# Reading the interface between a minibinder and a Sanguibacteroides protein

The starting design is an 80-residue minibinder that lays two helices against a carboxypeptidase-like regulatory domain-containing protein from Sanguibacteroides justesenii.

Target sequence: MKKTILCCILLCSLLSTDANSTIFSTKPTLYTIMCAILNKTDNTPVEVATLTVKNKTQGGENKFTVNGGLFDLIFEAGTTLELTVEAVGYAAQKQTITITEDDVFIFYMQPE

Starting binder sequence: DPSFFYPLSILKFLKRFFLRFLDNRYRKQGISASFSEDMDDEELLRLLEEYFKKHPRISKKFDDVFSLYKESVKAKREAQ

Structure prediction before any mutation:
Amino acid sequence: MKKTILCCILLCSLLSTDANSTIFSTKPTLYTIMCAILNKTDNTPVEVATLTVKNKTQGGENKFTVNGGLFDLIFEAGTTLELTVEAVGYAAQKQTITITEDDVFIFYMQPE
Amino acid sequence: DPSFFYPLSILKFLKRFFLRFLDNRYRKQGISASFSEDMDDEELLRLLEEYFKKHPRISKKFDDVFSLYKESVKAKREAQ
């Protein structure tokens, strides 16, 4: 009984040390990745592109049209994404990123 | 103001990118701030310099794009 109570107190103390973030938060932490799509040769924006977002953590794949070369990704901390950018006149580019903080990611597209 | 006659350019794109960046960062800090494309380029540069000075890890992620923006603003100033 004393050892069991001590273990419970120590475990509760560790949980209390993390109390502001409880062991199982019901609200996920979201991060924003600000993205740009630029021509690699002259750094001009790629005016129209197709973005494919494959969520390797939760599953699913979504396609979007990106106009003007800017988009944001908003995902839970720890999410791994496979991002594919395609644009007419450019070689396709694929990147895999894991979301660990707010960040910036630039797609430098190679003209063909 | 007839500034809307300026052609779409790298400078306009980069300005829009950095205004969006500051808006996102201040919004996450709970700071109410208004950033518009009407902001002076030199003023935006000063704000960005101050921000990156406080956040050197983030500054490194923008090195190439920020250098390009600085050069674009300089080129605009010298063309006038």

On binder helix 1, Phe13, Phe17 and Phe21 cover a hydrophobic patch that includes the target's strand residues Met34, Ala36, Leu38 and Leu70. Helix 3 sets Phe62 and Val65 against target Val104 and Ile106. Basic side chains from both helices meet the target's acidic stretch, Glu101 to Asp103, while binder Ile10 and Leu68 reach the target loop carrying Asn43 and Thr44.

All structures and binding changes here are computed, not measured. Each mutant is made from, and compared with, the current lead, meaning the best design so far. Mutations are always in the binder.

## The acidic stretch and the Met34 patch

Ile58 to Tyr is evaluated for its effect on binding, and the predicted call is neutral. On helix 3, Ile58 has no steady target contact, whereas tyrosine hydrogen bonds to the backbone of target Asp102. Binder Arg57 gains a salt bridge to target Asp103, but Val65 leaves target Ile106, so the changes may cancel. The starting design remains the current lead.

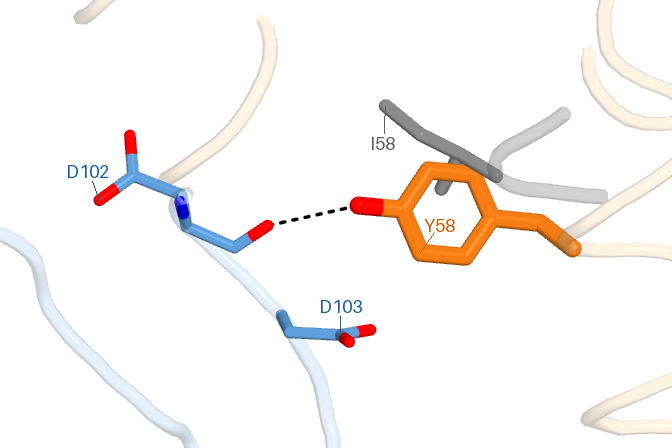
Ile58 to Tyr beside target Asp102 and Asp103, with the old side chain gray, the new one orange and target residues blue. Only one of the repeated predictions is pictured each time, with dashes for its possible hydrogen bonds; the discussion ignores those that don't recur across predictions.

Adding Phe21 to Arg and Phe62 to Met should make binding weaker, by the model's estimate. The two rings originally rest on target Met34 and Val104, respectively, and the mutant cannot be placed reliably. Putting a charge on a hydrophobic patch is a plausible cost, but the mutations are not separated, and neither is kept.

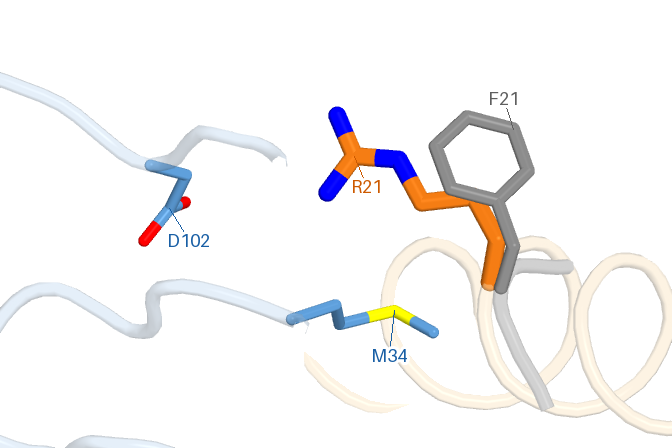
Phe21 to Arg, overlaid on the earlier pose, near target Met34 and Asp102.

The predicted effect of Arg20 to Ile on binding, judged against the current lead, is a reduction. On helix 1, Arg20 lies against target Met34 and forms a salt bridge with target Asp72. Isoleucine cannot pair with that charge, which may matter in this design, though the mutant has no trustworthy pose to confirm it. Arg20 stays.

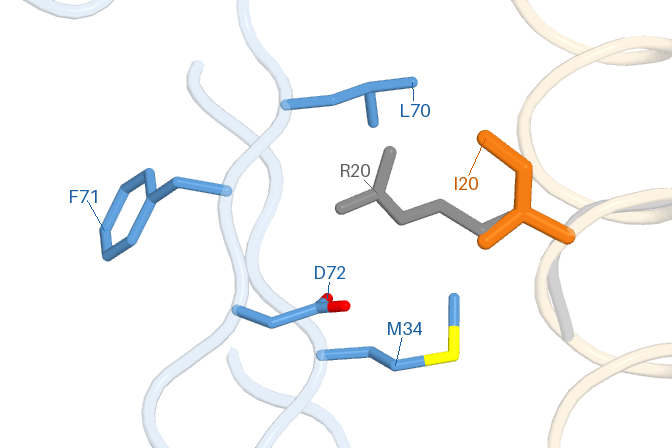
Arg20 to Ile, overlaid on the earlier pose, with target Met34, Leu70 and Asp72.

## The Asn43 loop and the strand surface

Relative to the current lead, Ile10 to His, Leu11 to Lys and Ile58 to Tyr together seem to favor complex formation in the model. His10 keeps isoleucine's contact with target Thr44 and adds a hydrogen bond to the backbone of target Asn43, a natural role for a polar ring beside a loop. Position 11 has no steady contact before or after. Tyr58 now rests on target Val104, whose backbone gains a hydrogen bond from binder Lys61. Since Tyr58 alone is neutral, the gain appears to need at least one of the other mutations. All three are carried forward.

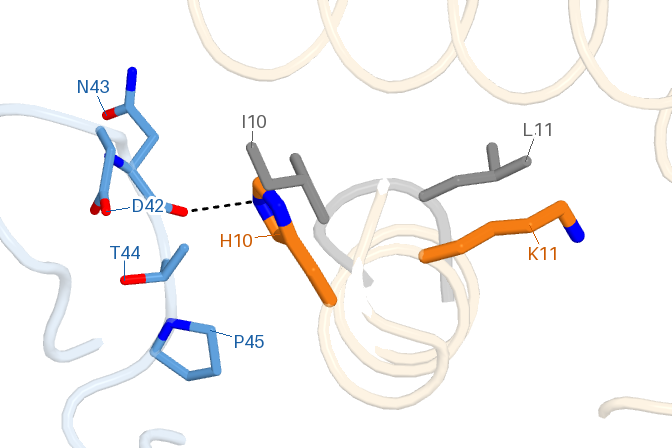
Ile10 to His and Leu11 to Lys by the target loop from Asp42 to Pro45.

For Phe17 to Trp with Lys61 to Glu, the predicted call is strongly unfavorable. In the current lead, Phe17 covers target Met34, Ala36 and Leu70, while Lys61 bonds to target Asp103 and the Val104 backbone. The mutant finds no convincing placement. Glutamate may repel the acidic stretch and tryptophan may fit poorly, and both are dropped.

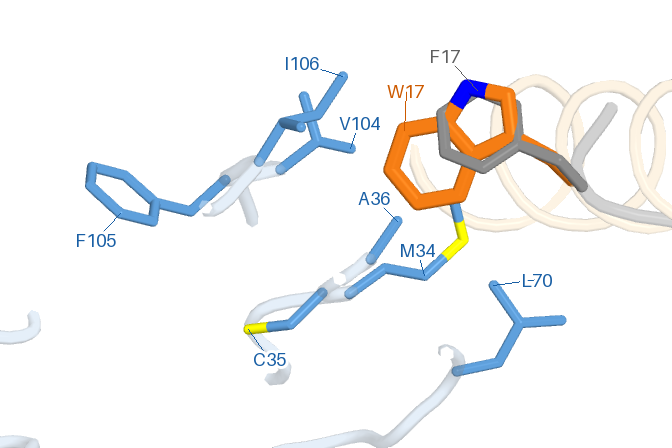
Phe17 to Trp among target Met34, Ala36, Leu70, Val104 and Ile106.

## The charged rim

Introducing Lys28 to Met and Tyr58 to Phe is expected to weaken binding. Met28 still touches target Asp102 but loses lysine's salt bridge to it, along with a hydrogen bond to the backbone of target Leu30. Phe58, lacking the hydroxyl, lies against target Asp103 instead of Val104. Both mutations put nonpolar groups beside acids, which may explain the loss. Neither is kept.

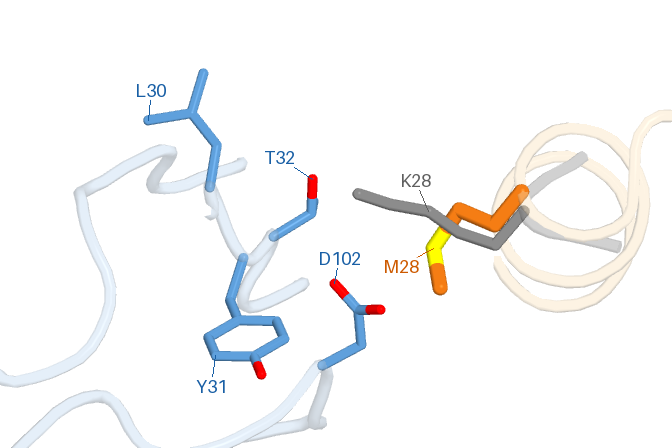
Lys28 to Met near target Leu30 and Asp102.

The modelled effect of Arg20 to His with Arg57 to Asn is neutral. His20 retains contact with target Met34 and Leu70 and replaces the salt bridge to target Asp72 with a hydrogen bond. Asn57 gives up arginine's salt bridges to target Glu101 and Asp103. These charge pairs therefore look dispensable here, unless one mutation offsets the other. The current lead is unchanged.

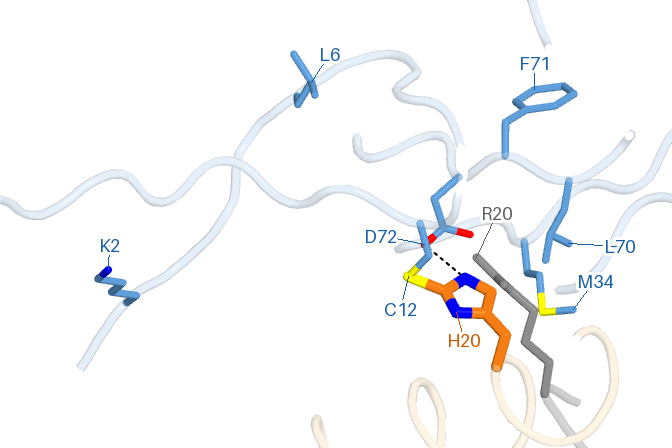
Arg20 to His with target Met34, Leu70 and Asp72.

## Around Val104 and Met34

Compared with the current lead, Phe62 to Leu is predicted to favor complex formation. Phenylalanine touches target Val104 and Ile106, while leucine touches only Val104. On the other helix, binder Arg16 gains a hydrogen bond to the backbone of target Gly68. The smaller hydrophobic side chain may let the helices settle more comfortably, and Leu62 is carried forward.

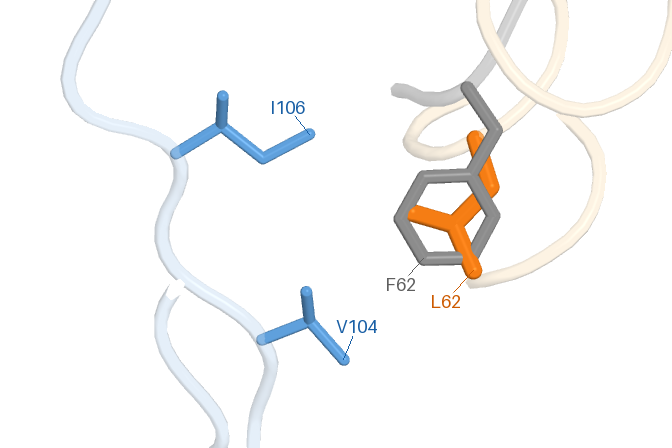
Phe62 to Leu beside target Val104 and Ile106.

Tyr58 to Pro is evaluated, and the computed verdict is strongly unfavorable. In the current lead, tyrosine lies across target Asp103 and Val104 and hydrogen bonds to the Asp102 backbone. Proline makes none of these contacts, and binder Arg57 loses its salt bridge to target Glu101. Lacking a backbone amide hydrogen, proline may also distort helix 3. Tyr58 stays.

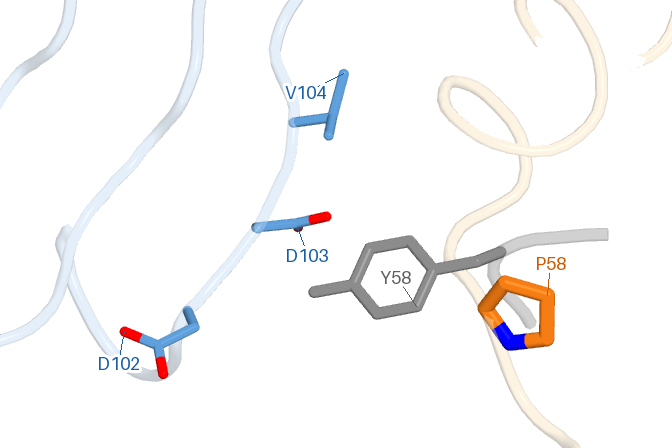
Tyr58 to Pro near target Asp102, Asp103 and Val104.

Adding Arg20 to Tyr, Phe21 to Leu and Arg25 to Leu should make binding much weaker, according to the prediction. Tyr20 stays on target Met34 and trades the salt bridge to target Asp72 for a hydrogen bond. Leu21 keeps target Met34 but loses Val104, and Leu25 gives up only a glancing contact. Histidine at position 20 makes a similar trade in a neutral mutant, so the lost Phe21 ring is a reasonable but unproven suspect. The set is dropped.

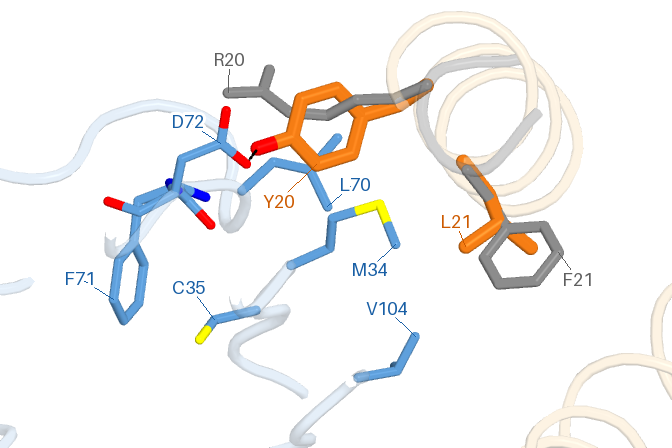
Arg20 to Tyr and Phe21 to Leu with target Met34, Asp72 and Val104.

The predicted effect of Phe5 to Tyr with Phe17 to Trp is a large reduction in binding. Position 5 has no lasting target contact in either form. Trp17 keeps target Met34 and Leu70 but exchanges Ala36 for Val104, and binder Arg16 loses its bond to target Gly68. The larger ring may not fit the space over the target's small alanine. Neither mutation is kept.

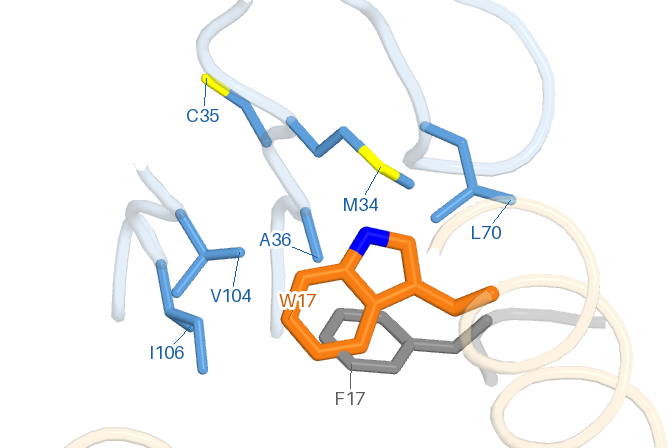
Phe17 to Trp with target Met34, Ala36, Leu70 and Val104.

Relative to the current lead, Phe17 to Ala, Arg20 to Asp and Phe21 to Lys seem to strongly disfavor the modelled complex. All three original side chains touch target Met34, and no dependable pose emerges without them. Removing two rings and placing an acid near target Asp72 probably spoils both shape and charge matching. The current lead stands.

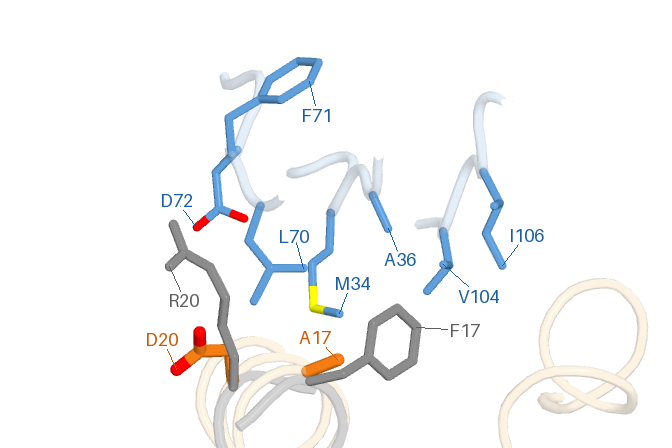
Phe17 to Ala and Arg20 to Asp, overlaid on the earlier pose, near target Met34, Ala36 and Asp72.

## The interface edges and Asn43

For Arg25 to Gln with Asp64 to Ser, the predicted call is favorable. Arg25 only grazes target Asp102 to Val104, and glutamine makes no steady contact. Asp64 has no regular partner, while serine just brushes target Tyr108. Binder Arg57 adds packing against target Glu101, but these small changes do not clearly explain the gain. Both mutations join the current lead.

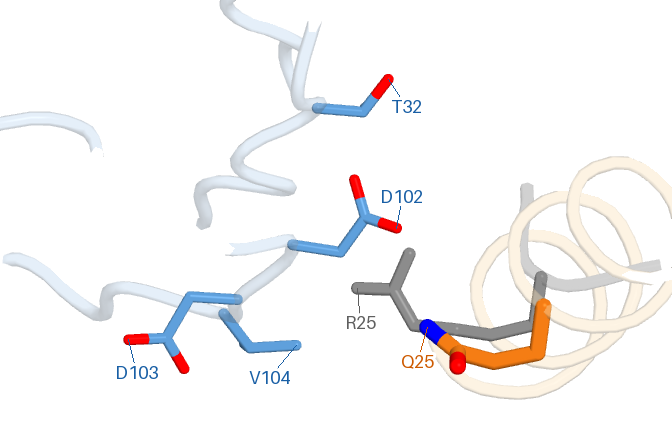
Arg25 to Gln near target Thr32 and Asp102 to Val104.

Adding Leu68 to Thr is expected to leave binding about the same. Both side chains rest against target Asn43, and threonine adds a hydrogen bond to it, as does binder Ser64. Meanwhile, helix 1 loses contacts with target Leu30, Gly69 and Leu70, possibly offsetting the better polar match. The mutant is not adopted.

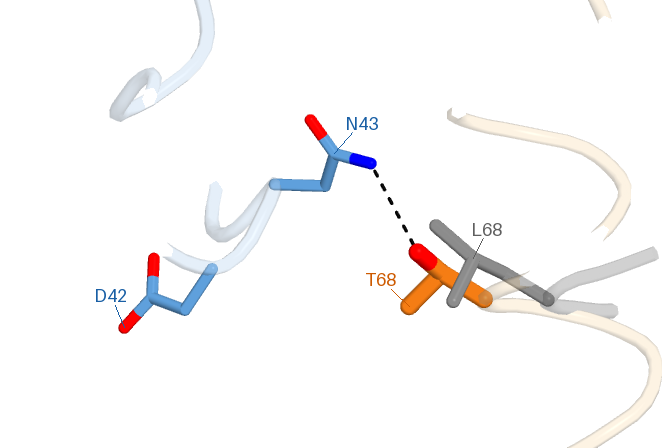
Leu68 to Thr beside target Asp42 and Asn43.

The computed effect of Leu68 to Thr together with Ser72 to Leu is an improvement in binding. Thr68 again hydrogen bonds to target Asn43, but now the pose shifts. Binder Ser64 engages that asparagine through both side chain and backbone, Val65 meets target Tyr108, and Lys28 loses its salt bridge to target Asp102. Leu72 is the only difference from the preceding mutant, yet like serine it has no steady target contact. It may act indirectly, perhaps by stabilizing helix 3. Both mutations are carried forward.

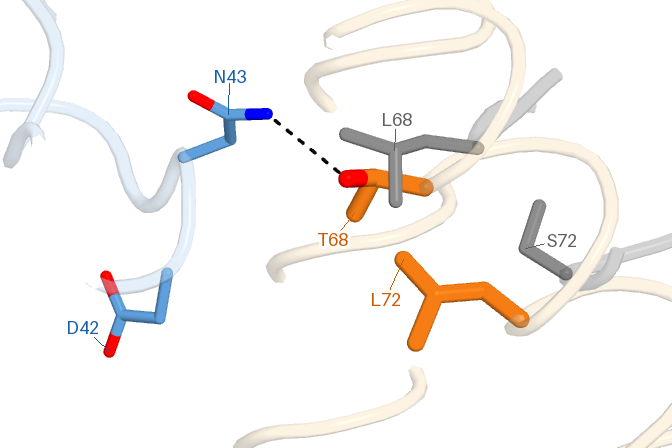
Leu68 to Thr and Ser72 to Leu, with target Asp42 and Asn43.

## The hydrophobic center and its border

Against the current lead, Phe17 to Trp with Val65 to Tyr is predicted to strongly disfavor complex formation. Trp17 again loses target Ala36 while touching Met34, Leu70 and Val104. Tyr65 reaches target Leu38 and Ile106 instead of Tyr108, and binder Lys61 loses its hydrogen bond to the backbone of target Val104. The added bulk may disturb how both helices sit, and neither mutation is kept.

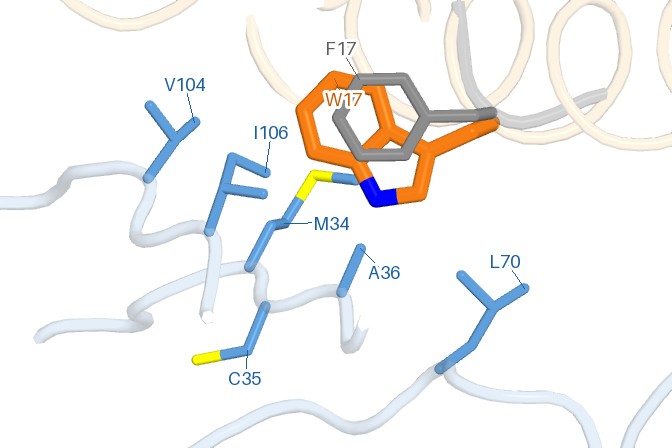
Phe17 to Trp, with the old binder overlaid on the new pose, among target Met34, Ala36, Leu70 and Val104.

Pro7 to Met and Arg20 to Ile are evaluated together, and the predicted call is favorable. Ile20 gives up the salt bridge to target Asp72 but stays on target Met34 and adds contact with target Lys2. Position 7 has no steady contact either way, though replacing proline could change the start of helix 1. Ile20 alone is unfavorable in the starting design, so its value may depend on Met7 or the intervening mutations, or Met7 may outweigh its cost. Both are kept.

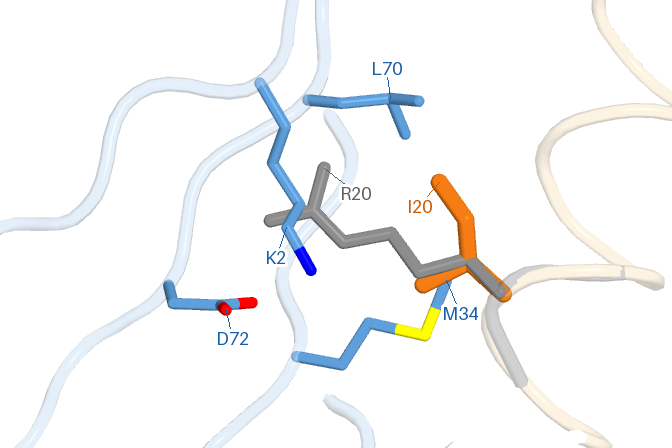
Arg20 to Ile with target Lys2, Met34, Leu70 and Asp72.

## The whole interface

This mutant is the best design overall, with a confidently modelled interface and predicted binding far better than the start. It carries Met7, His10, Lys11, Ile20, Gln25, Tyr58, Leu62, Ser64, Thr68 and Leu72.

Final binder sequence: DPSFFYMLSHKKFLKRFFLIFLDNQYRKQGISASFSEDMDDEELLRLLEEYFKKHPRYSKKLDSVFSTYKELVKAKREAQ

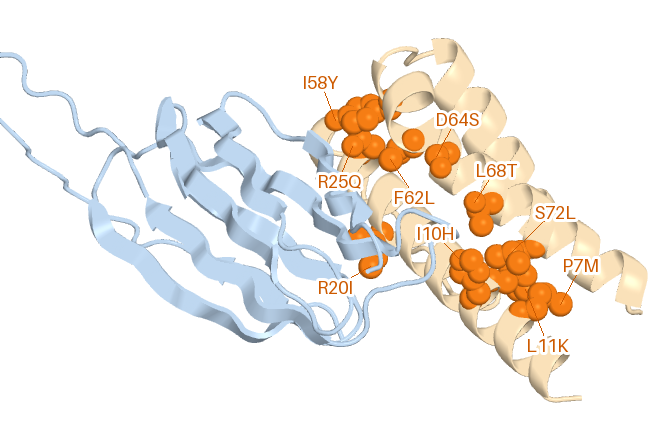
The final complex, with the target pale blue, the binder pale orange and side chains that differ from the start as orange spheres.

The predictions favor a row of phenylalanines at binder positions 13, 17 and 21, covering the target's hydrophobic strands. Phe13 is never varied, and every mutant that replaces Phe17 or Phe21 fares worse, although always alongside other mutations. Around target Val104, the favored arrangement is leucine at 62, tyrosine at 58 and a lysine at 61 that reaches both the valine's backbone and target Asp103.

At target Asn43, the predictions favor designs with hydrogen bonding partners at binder positions 10, 64 and 68, here histidine, serine and threonine, though extra hydrogen bonds alone do not ensure a gain. Position 20 can be charged, polar or hydrophobic depending on the rest of the design, and each accepted residue there touches target Met34. Positions without steady contacts, such as 72, also deserve attention.

The predictions argue against proline at 58 and, less directly because the mutations come in groups, against tryptophan or alanine at 17, a charge or leucine at 21, tyrosine at 65, and acids at 20 or 61 facing the target's own acidic residues.